# Mutations in a minibinder against an SRPBCC family protein

The binder covers a surface of its target, an SRPBCC family protein, that is formed by one face of a long helix and the strands and loops beside it. Nonpolar side chains line much of this surface, with charged and polar groups among them. The binder is a helical miniprotein of 80 residues.

Target sequence: MTVHYVKPAIAVFDATPERLFQYMSAGNHRHLAFKSHRLAGVAGNVVTLDAEVYNPDGTTFAMQVEHTLDPPRGIETRLTGGAFDGARFTHSYTPMGGRTKVDLEGDFPALPGMSDADTLKMIDGFFGVIFAEDTATLRHWS

Starting binder sequence: SYEKKDEKVQKEYMKFVGKVPSSENKELALEGYVVLVDLIIAVKNGEKPSKELEKRKEEKEKALEKDFPEFKKIVDIILS

A model of the two together, with the target as the first chain:
């Protein structure tokens, strides 16, 4: 069973879509939740990473991340492994007078023992943290 | 070196993240996350936090003390 998550304007970045895309697709782009990640493959516009990711309780799980790149308009991501096995989501970049609006939409597996409403709250909280990290990191990014 | 701290920071950070979905103070917690990342980057670059970043850090330590005591714990690890 999946839940559909839609969050328009989940973030607004002080960068053009081109610069934001370069940052988001950079090989060293890593969030704090990721203990490790490694390039597993490239096929056309699809980049595959093998990652080890922290759970909230501090344990880890393995996950494969596939990014389908559509520069400078966005990235589609598919997750394999862990609690979000089979999740697929897109973040889309729209110019806003020298800034970029990010819209996020996707389908996520229902989390075991959680209502759909609680699953959506978890997803919203997680991506809130992810894009807060990106906001800070992009300010320092060359 | 920050590399030795990285795992400790990540583990405590993920405990903090796990509390955000149910929190009444979600926006305040997200402001705190921005401060944590700014602090991490300063330390990774071998820089002292700016006066403005120190002020933001102190403000968030106070504001988050009740509901997110983990915030100060993470700050202390980053700056140790």
């Amino acid at each position: 069973m999946t839940v559909h998550y839609v969050k328009p304007a989940i973030a607004v970045f002080d960068a053009t879509p081109e610069r934001l895309f370069q940052y988001m697709s950079a090989g060293n782009h890593r969030h704090l939740a990721f203990k490790s990640h490694r390039l597993a493959g490239v096929a056309g516009n699809v980049v595959t990473l093998d990652a080890e990711v922290y759970n909230p309780d501090g344990t880890t799980f393995a996950m494969q991340v596939e990014h389908t790149l559509d520069p400078p308009r966005g990235i589609e991501t598919r997750l394999t492994g862990g609690a979000f096995d089979g999740a697929r989501f897109t973040h889309s970049y729209t110019p806003m007078g020298g800034r970029t609006k990010v819209d996020l939409e996707g389908d996520f597996p229902a989390l075991p023992g959680m209502s759909d409403a609680d699953t959506l709250k978890m997803i919203d909280g997680f991506f809130g943290v992810i894009f807060a990290e990106d906001t800070a990191t992009l300010r320092h990014w060359s | 070196s920050y590399e030795k701290k990285d795992e400790k920071v990540q583990k405590e950070y993920m405990k903090f993240v796990g509390k955000v979905p149910s929190s009444e103070n979600k926006e305040l917690a997200l402001e705190g996350y921005v401060v944590l990342v700014d602090l991490i980057i300063a330390v990774k670059n071998g820089e002292k936090p700016s006066k403005e970043l120190e002020k933001r850090k102190e403000e968030k330590e106070k504001a988050l003390e009740k509901d997110f005591p983990e915030f100060k714990k993470i700050v202390d690890i980053i700056l140790s």

All structures and effects on binding described here are computed, reflecting how a structure prediction model judges the interface, and none is measured. Each step makes one mutation in the parent, the best design up to that point.

## Step 1: D38N

The D38N variant is predicted to bind more weakly, and the starting design remains the parent. Asp38, on the binder's second helix, forms a salt bridge with target Arg139 and a hydrogen bond with target His140. Asparagine has a similar shape but no charge, so loss of the salt bridge is a plausible cause. The variant cannot be placed reliably on the target, leaving its own contacts unknown.

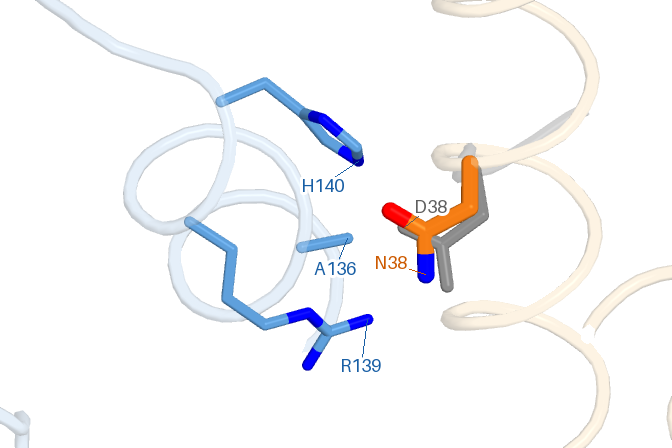
D38N, with the variant laid onto the parent's pose, showing the old side chain in gray, the new one in orange and target Ala136, Arg139 and His140 in blue. Throughout, dashed lines are the polar contacts of just the one model drawn; a bond that most other predictions lack is treated as absent in the text.

## Step 2: G18A

G18A leaves predicted affinity about the same and is not kept. Gly18, on the binder's first helix, only grazes target Pro56. Alanine adds a methyl group and generally suits a helix better than glycine, but the modelled complex is too uncertain to show where that group sits.

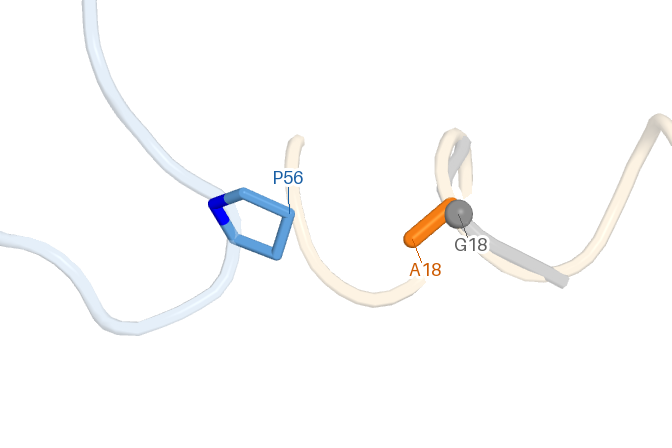
G18A beside target Pro56.

## Step 3: I41Y

With I41Y, predicted affinity increases greatly, and the variant becomes the parent. Ile41, on the binder's second helix, rests against target His140, whereas tyrosine lies against both His140 and Thr137 of the target. Its ring and hydroxyl may suit these polar neighbours better than a purely aliphatic side chain does. Elsewhere, binder Val34 gains contact with target Ala136, and binder Gln10 loses its hydrogen bond to target Tyr54.

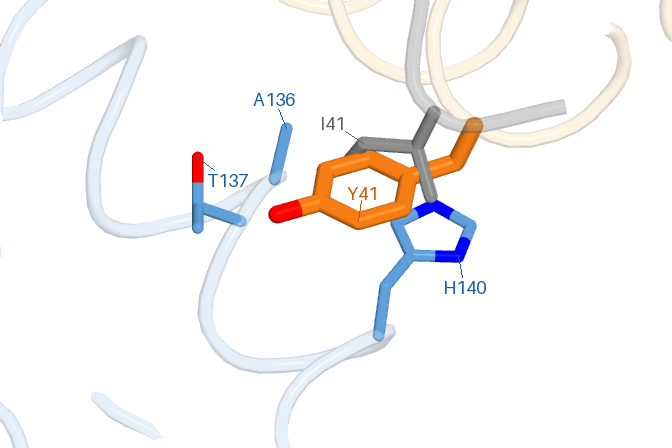
I41Y with target Ala136, Thr137 and His140.

## Step 4: D6Y

By the model, D6Y makes the design less likely to bind, so Asp6 stays. This residue of the binder's first helix forms a salt bridge with target Arg30, which tyrosine trades for packing against target Leu32. Other packing shifts, and binder Tyr13 loses its hydrogen bond to target Glu133. The new nonpolar contacts apparently do not make up for the lost polar ones.

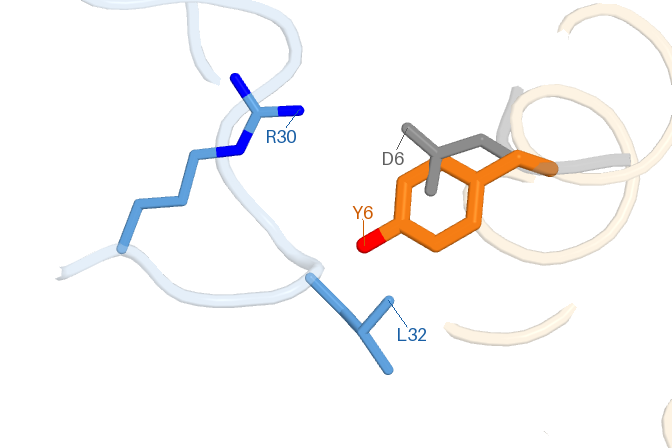
D6Y near target Arg30 and Leu32.

## Step 5: Y41L

Predicted affinity decreases sharply with Y41L, and the parent is retained. Binder Tyr41 lies against target Thr137 and His140, while the leucine variant yields no dependable arrangement to compare. Both leucine and isoleucine fare much worse than tyrosine, suggesting that hydrophobicity alone does not satisfy this site.

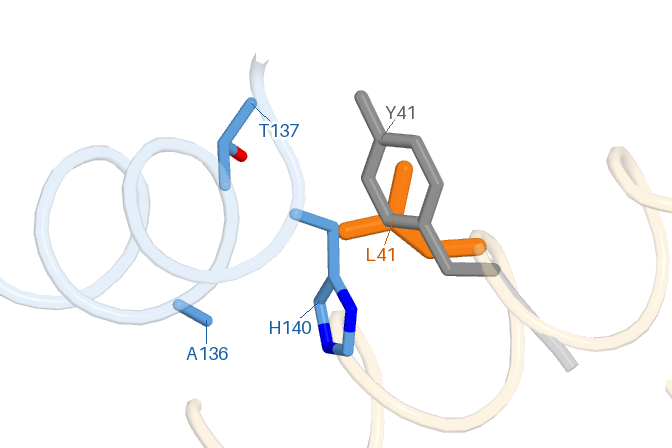
Y41L with target Ala136, Thr137 and His140.

## Step 6: S22F

The S22F variant is predicted to bind more tightly and is carried forward. Ser22, in the loop between the binder's first and second helices, has no consistent contact with the target. Phenylalanine reaches target Asp118, Lys121 and Met122, and neighbouring binder Pro21 gains contact with target Gly125. The ring probably helps by covering the methionine and the carbon portions of the charged side chains. Binder Tyr13 also gains packing, although it loses its hydrogen bond to target Glu133.

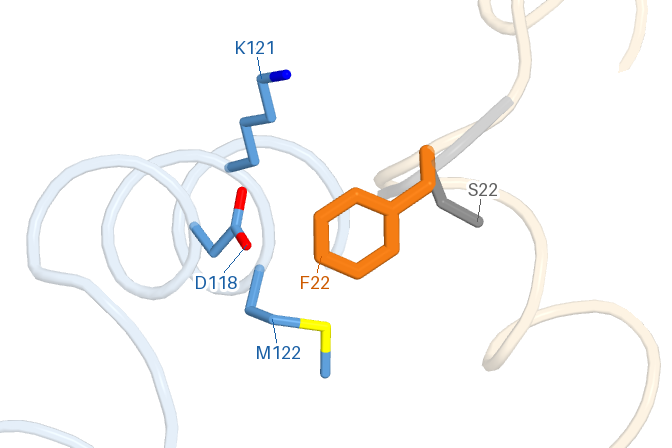
S22F beside target Asp118, Lys121 and Met122.

## Step 7: K26L

K26L gives a design that is predicted to bind far more weakly, and it is dropped. Lys26, on the binder's second helix, forms a salt bridge with target Asp124, a residue that leucine scarcely reaches. Binder Phe22 also loses contact with target Lys121. The likely cost is that the target's carboxylate gets a nonpolar neighbour in place of an opposite charge.

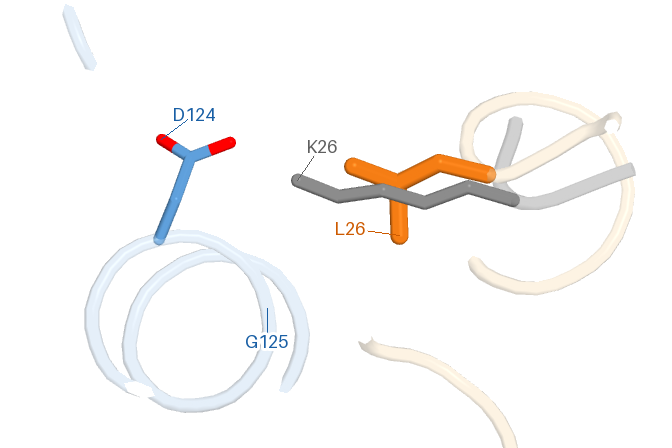
K26L near target Asp124 and Gly125.

## Step 8: K26Y

With K26Y, predicted affinity decreases, so the binder keeps Lys26. Tyrosine replaces the salt bridge with a hydrogen bond to the backbone of target Asp124 and packing against target Gly125. These contacts may explain why the penalty is smaller than for leucine, but neither neutral residue matches the charged lysine.

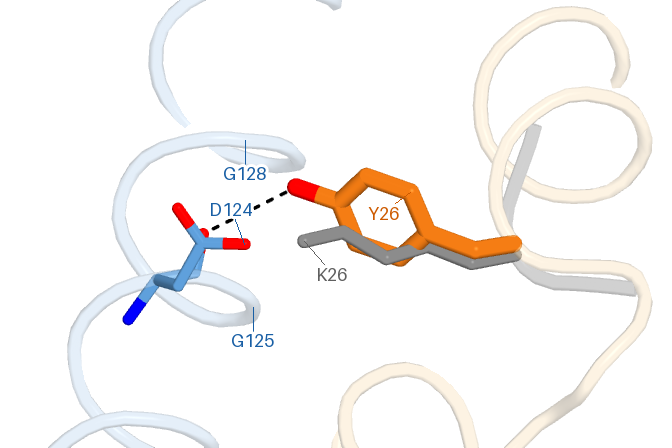
K26Y with target Asp124, Gly125 and Gly128.

## Step 9: F22Q

The model rates the F22Q variant less likely to bind, and the parent stands. Where binder Phe22 covers target Asp118, Lys121 and Met122, glutamine only brushes the aspartate and lysine. Taken with the result for serine, this suggests that the loop position benefits from a broad nonpolar face.

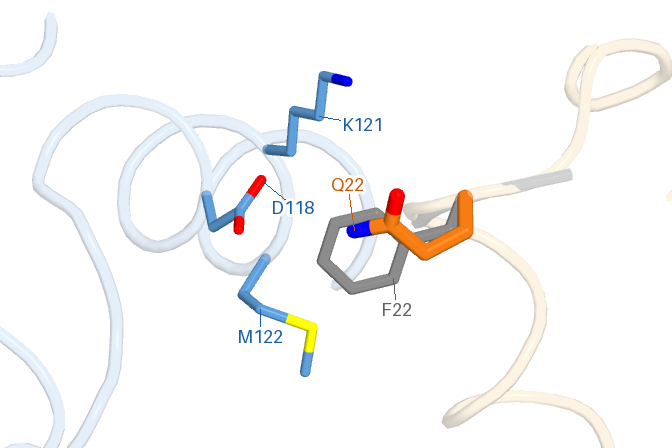
F22Q beside target Asp118, Lys121 and Met122.

## Step 10: K15Y

K15Y causes a large decrease in predicted affinity and is discarded. Lys15, on the binder's first helix, makes only marginal contact with target Pro56. Tyr15 forms a backbone-to-backbone hydrogen bond with that proline, and it both rests against target Asp57 and hydrogen-bonds to its backbone. These added contacts do not explain the result. One possibility is that the lysine's charge is useful near the aspartate even without a salt bridge.

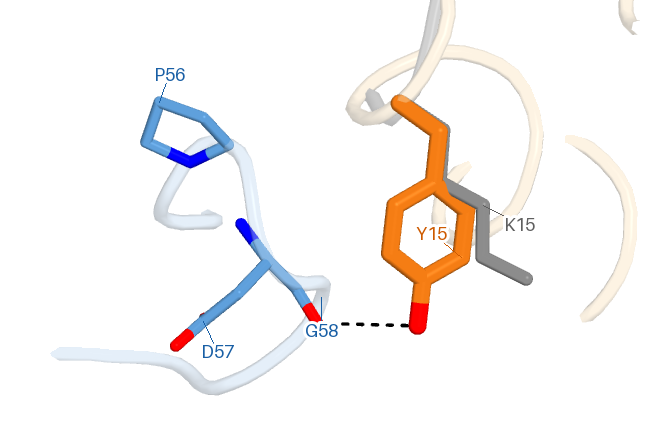
K15Y near target Pro56, Asp57 and Gly58.

## Step 11: M14Y

The M14Y variant is predicted to bind more weakly and is set aside. Met14, on the binder's first helix, fits against target Ala33, Tyr54 and Asn55. Tyrosine keeps contact with target Tyr54 but exchanges the others for Pro56, and binder Lys11 no longer meets target Tyr54. Flexible methionine may follow this surface more closely than a rigid ring can.

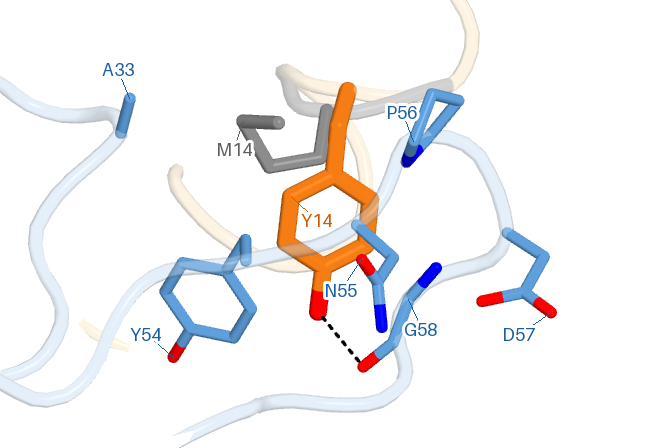
M14Y with target Ala33 and the stretch from Tyr54 to Gly58.

## Step 12: Y33V

Y33V makes the design far more likely to bind, by the model, and this variant becomes the parent. Tyr33, on the binder's second helix, contacts target Leu32, Val129, Ala132 and Glu133 and hydrogen-bonds to the glutamate. Valine touches only target Ala132 and Glu133. Meanwhile, binder Tyr13 loses contact with target Ala33 but gains packing and a hydrogen bond with target Glu133. The smaller residue may relieve crowding between the binder's tyrosines, letting Tyr13 take over as the glutamate's partner.

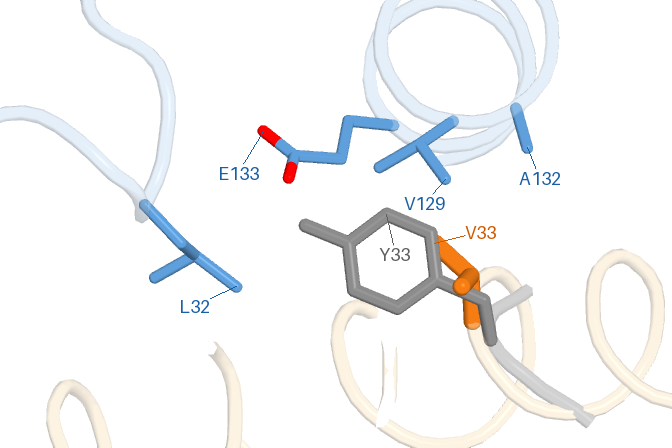
Y33V among target Leu32, Val129, Ala132 and Glu133.

## Step 13: G18Y

Predicted affinity is essentially unchanged by G18Y, so the binder retains Gly18. Glycine hardly meets target Pro56, whereas tyrosine lies against target Pro56, Met122 and Phe126, and binder Val17 also reaches that phenylalanine. There appears to be room for a ring here, but the contacts do not reveal why filling it brings no benefit.

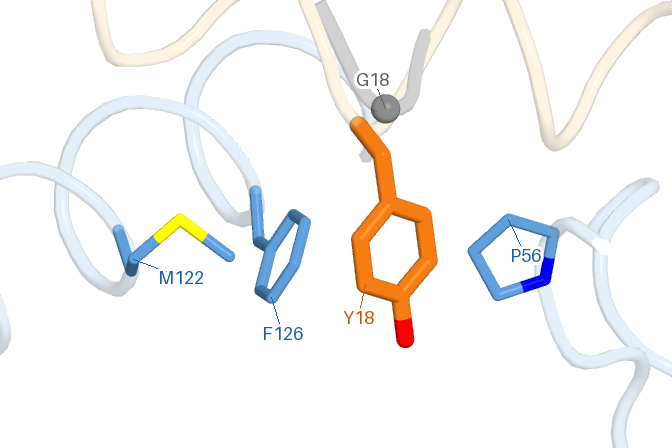
G18Y with target Pro56, Met122 and Phe126.

## Step 14: Q10S

The Q10S variant is predicted to bind about as tightly as the parent and is not adopted. Gln10, on the binder's first helix, hydrogen-bonds to the target backbone at Leu32 and Phe34 and rests against target Tyr54. Serine preserves all but the bond to target Phe34, which suggests that this bond is dispensable.

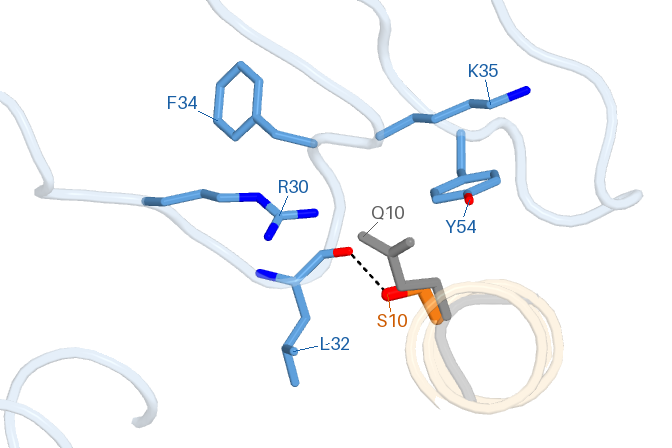
Q10S near target Arg30, Leu32, Phe34, Lys35 and Tyr54.

## Step 15: E7N

By the model, E7N leaves the design about equally likely to bind, and the parent stays. Glu7, on the binder's first helix, sits at the fringe of target Lys35 and Tyr54. Asparagine forms a hydrogen bond with that tyrosine, but such a bond may gain little over the bonds to water that it replaces.

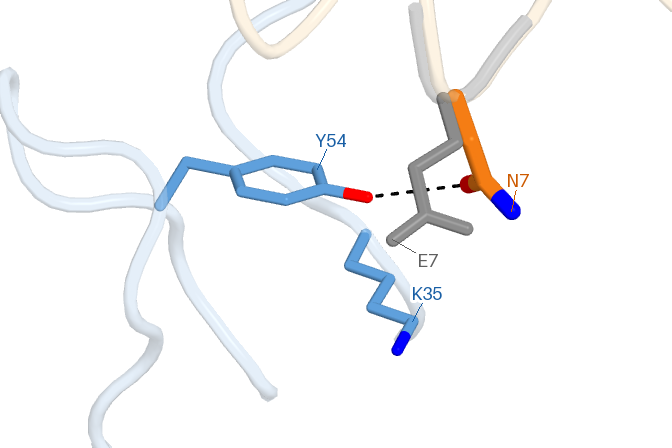
E7N beside target Lys35 and Tyr54.

## Step 16: Y41D

Y41D has little effect on predicted affinity and is not carried forward. Aspartate gives up binder Tyr41's contact with target Thr137 but stays against target His140 and adds a hydrogen bond to it. Since a small acid does about as well as tyrosine, while isoleucine and leucine do much worse, compatibility with the polar histidine seems to matter more than size.

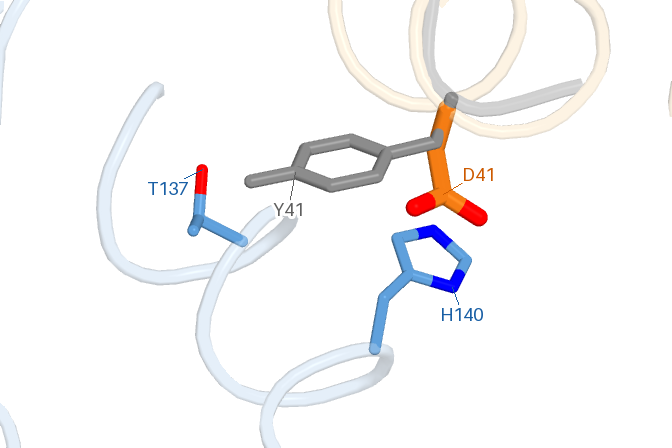
Y41D with target Thr137 and His140.

## The design with S22F, Y33V and I41Y

The best design overall is the variant from step 12, which carries S22F, Y33V and I41Y. It is predicted to bind far more tightly than the starting design, and its interface is modelled with confidence.

Final binder sequence: SYEKKDEKVQKEYMKFVGKVPFSENKELALEGVVVLVDLIYAVKNGEKPSKELEKRKEEKEKALEKDFPEFKKIVDIILS

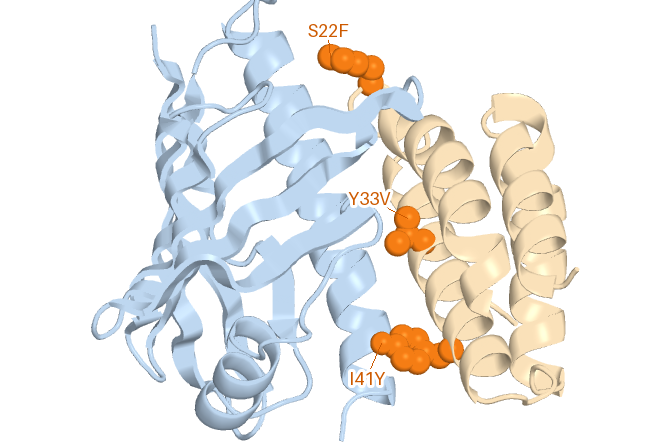
The whole final complex, with the target in pale blue, the binder in pale orange and the side chains that differ from the start as orange spheres.

## What this target wants from a binder

The predictions favor a nonpolar strip along the target's long helix, supplied here by binder Val17, Val20, Pro21, Leu30, Val33, Val34 and Val37. Of these, only position 33 is varied, and compact valine is strongly preferred to tyrosine, perhaps because it leaves binder Tyr13 room to engage target Glu133. In the binder's loop, position 22 does best with a large nonpolar ring over target Asp118, Lys121 and Met122.

Around this strip, the model favors complementary charges: binder Asp6 with target Arg30, binder Lys26 with target Asp124, and binder Asp38 with target Arg139. Binder position 41 calls for a side chain suited to target His140, with tyrosine and aspartate about equal. Binder positions 7, 10 and 18 tolerate the mutations tried without gaining from them.

On the binder, the predictions argue against neutralizing the salt bridges, placing an aliphatic residue at position 41, or replacing Met14 or Lys15 with tyrosine. Added bulk and extra contacts do not reliably raise predicted affinity, so each side chain should match the space and polarity of the patch it faces.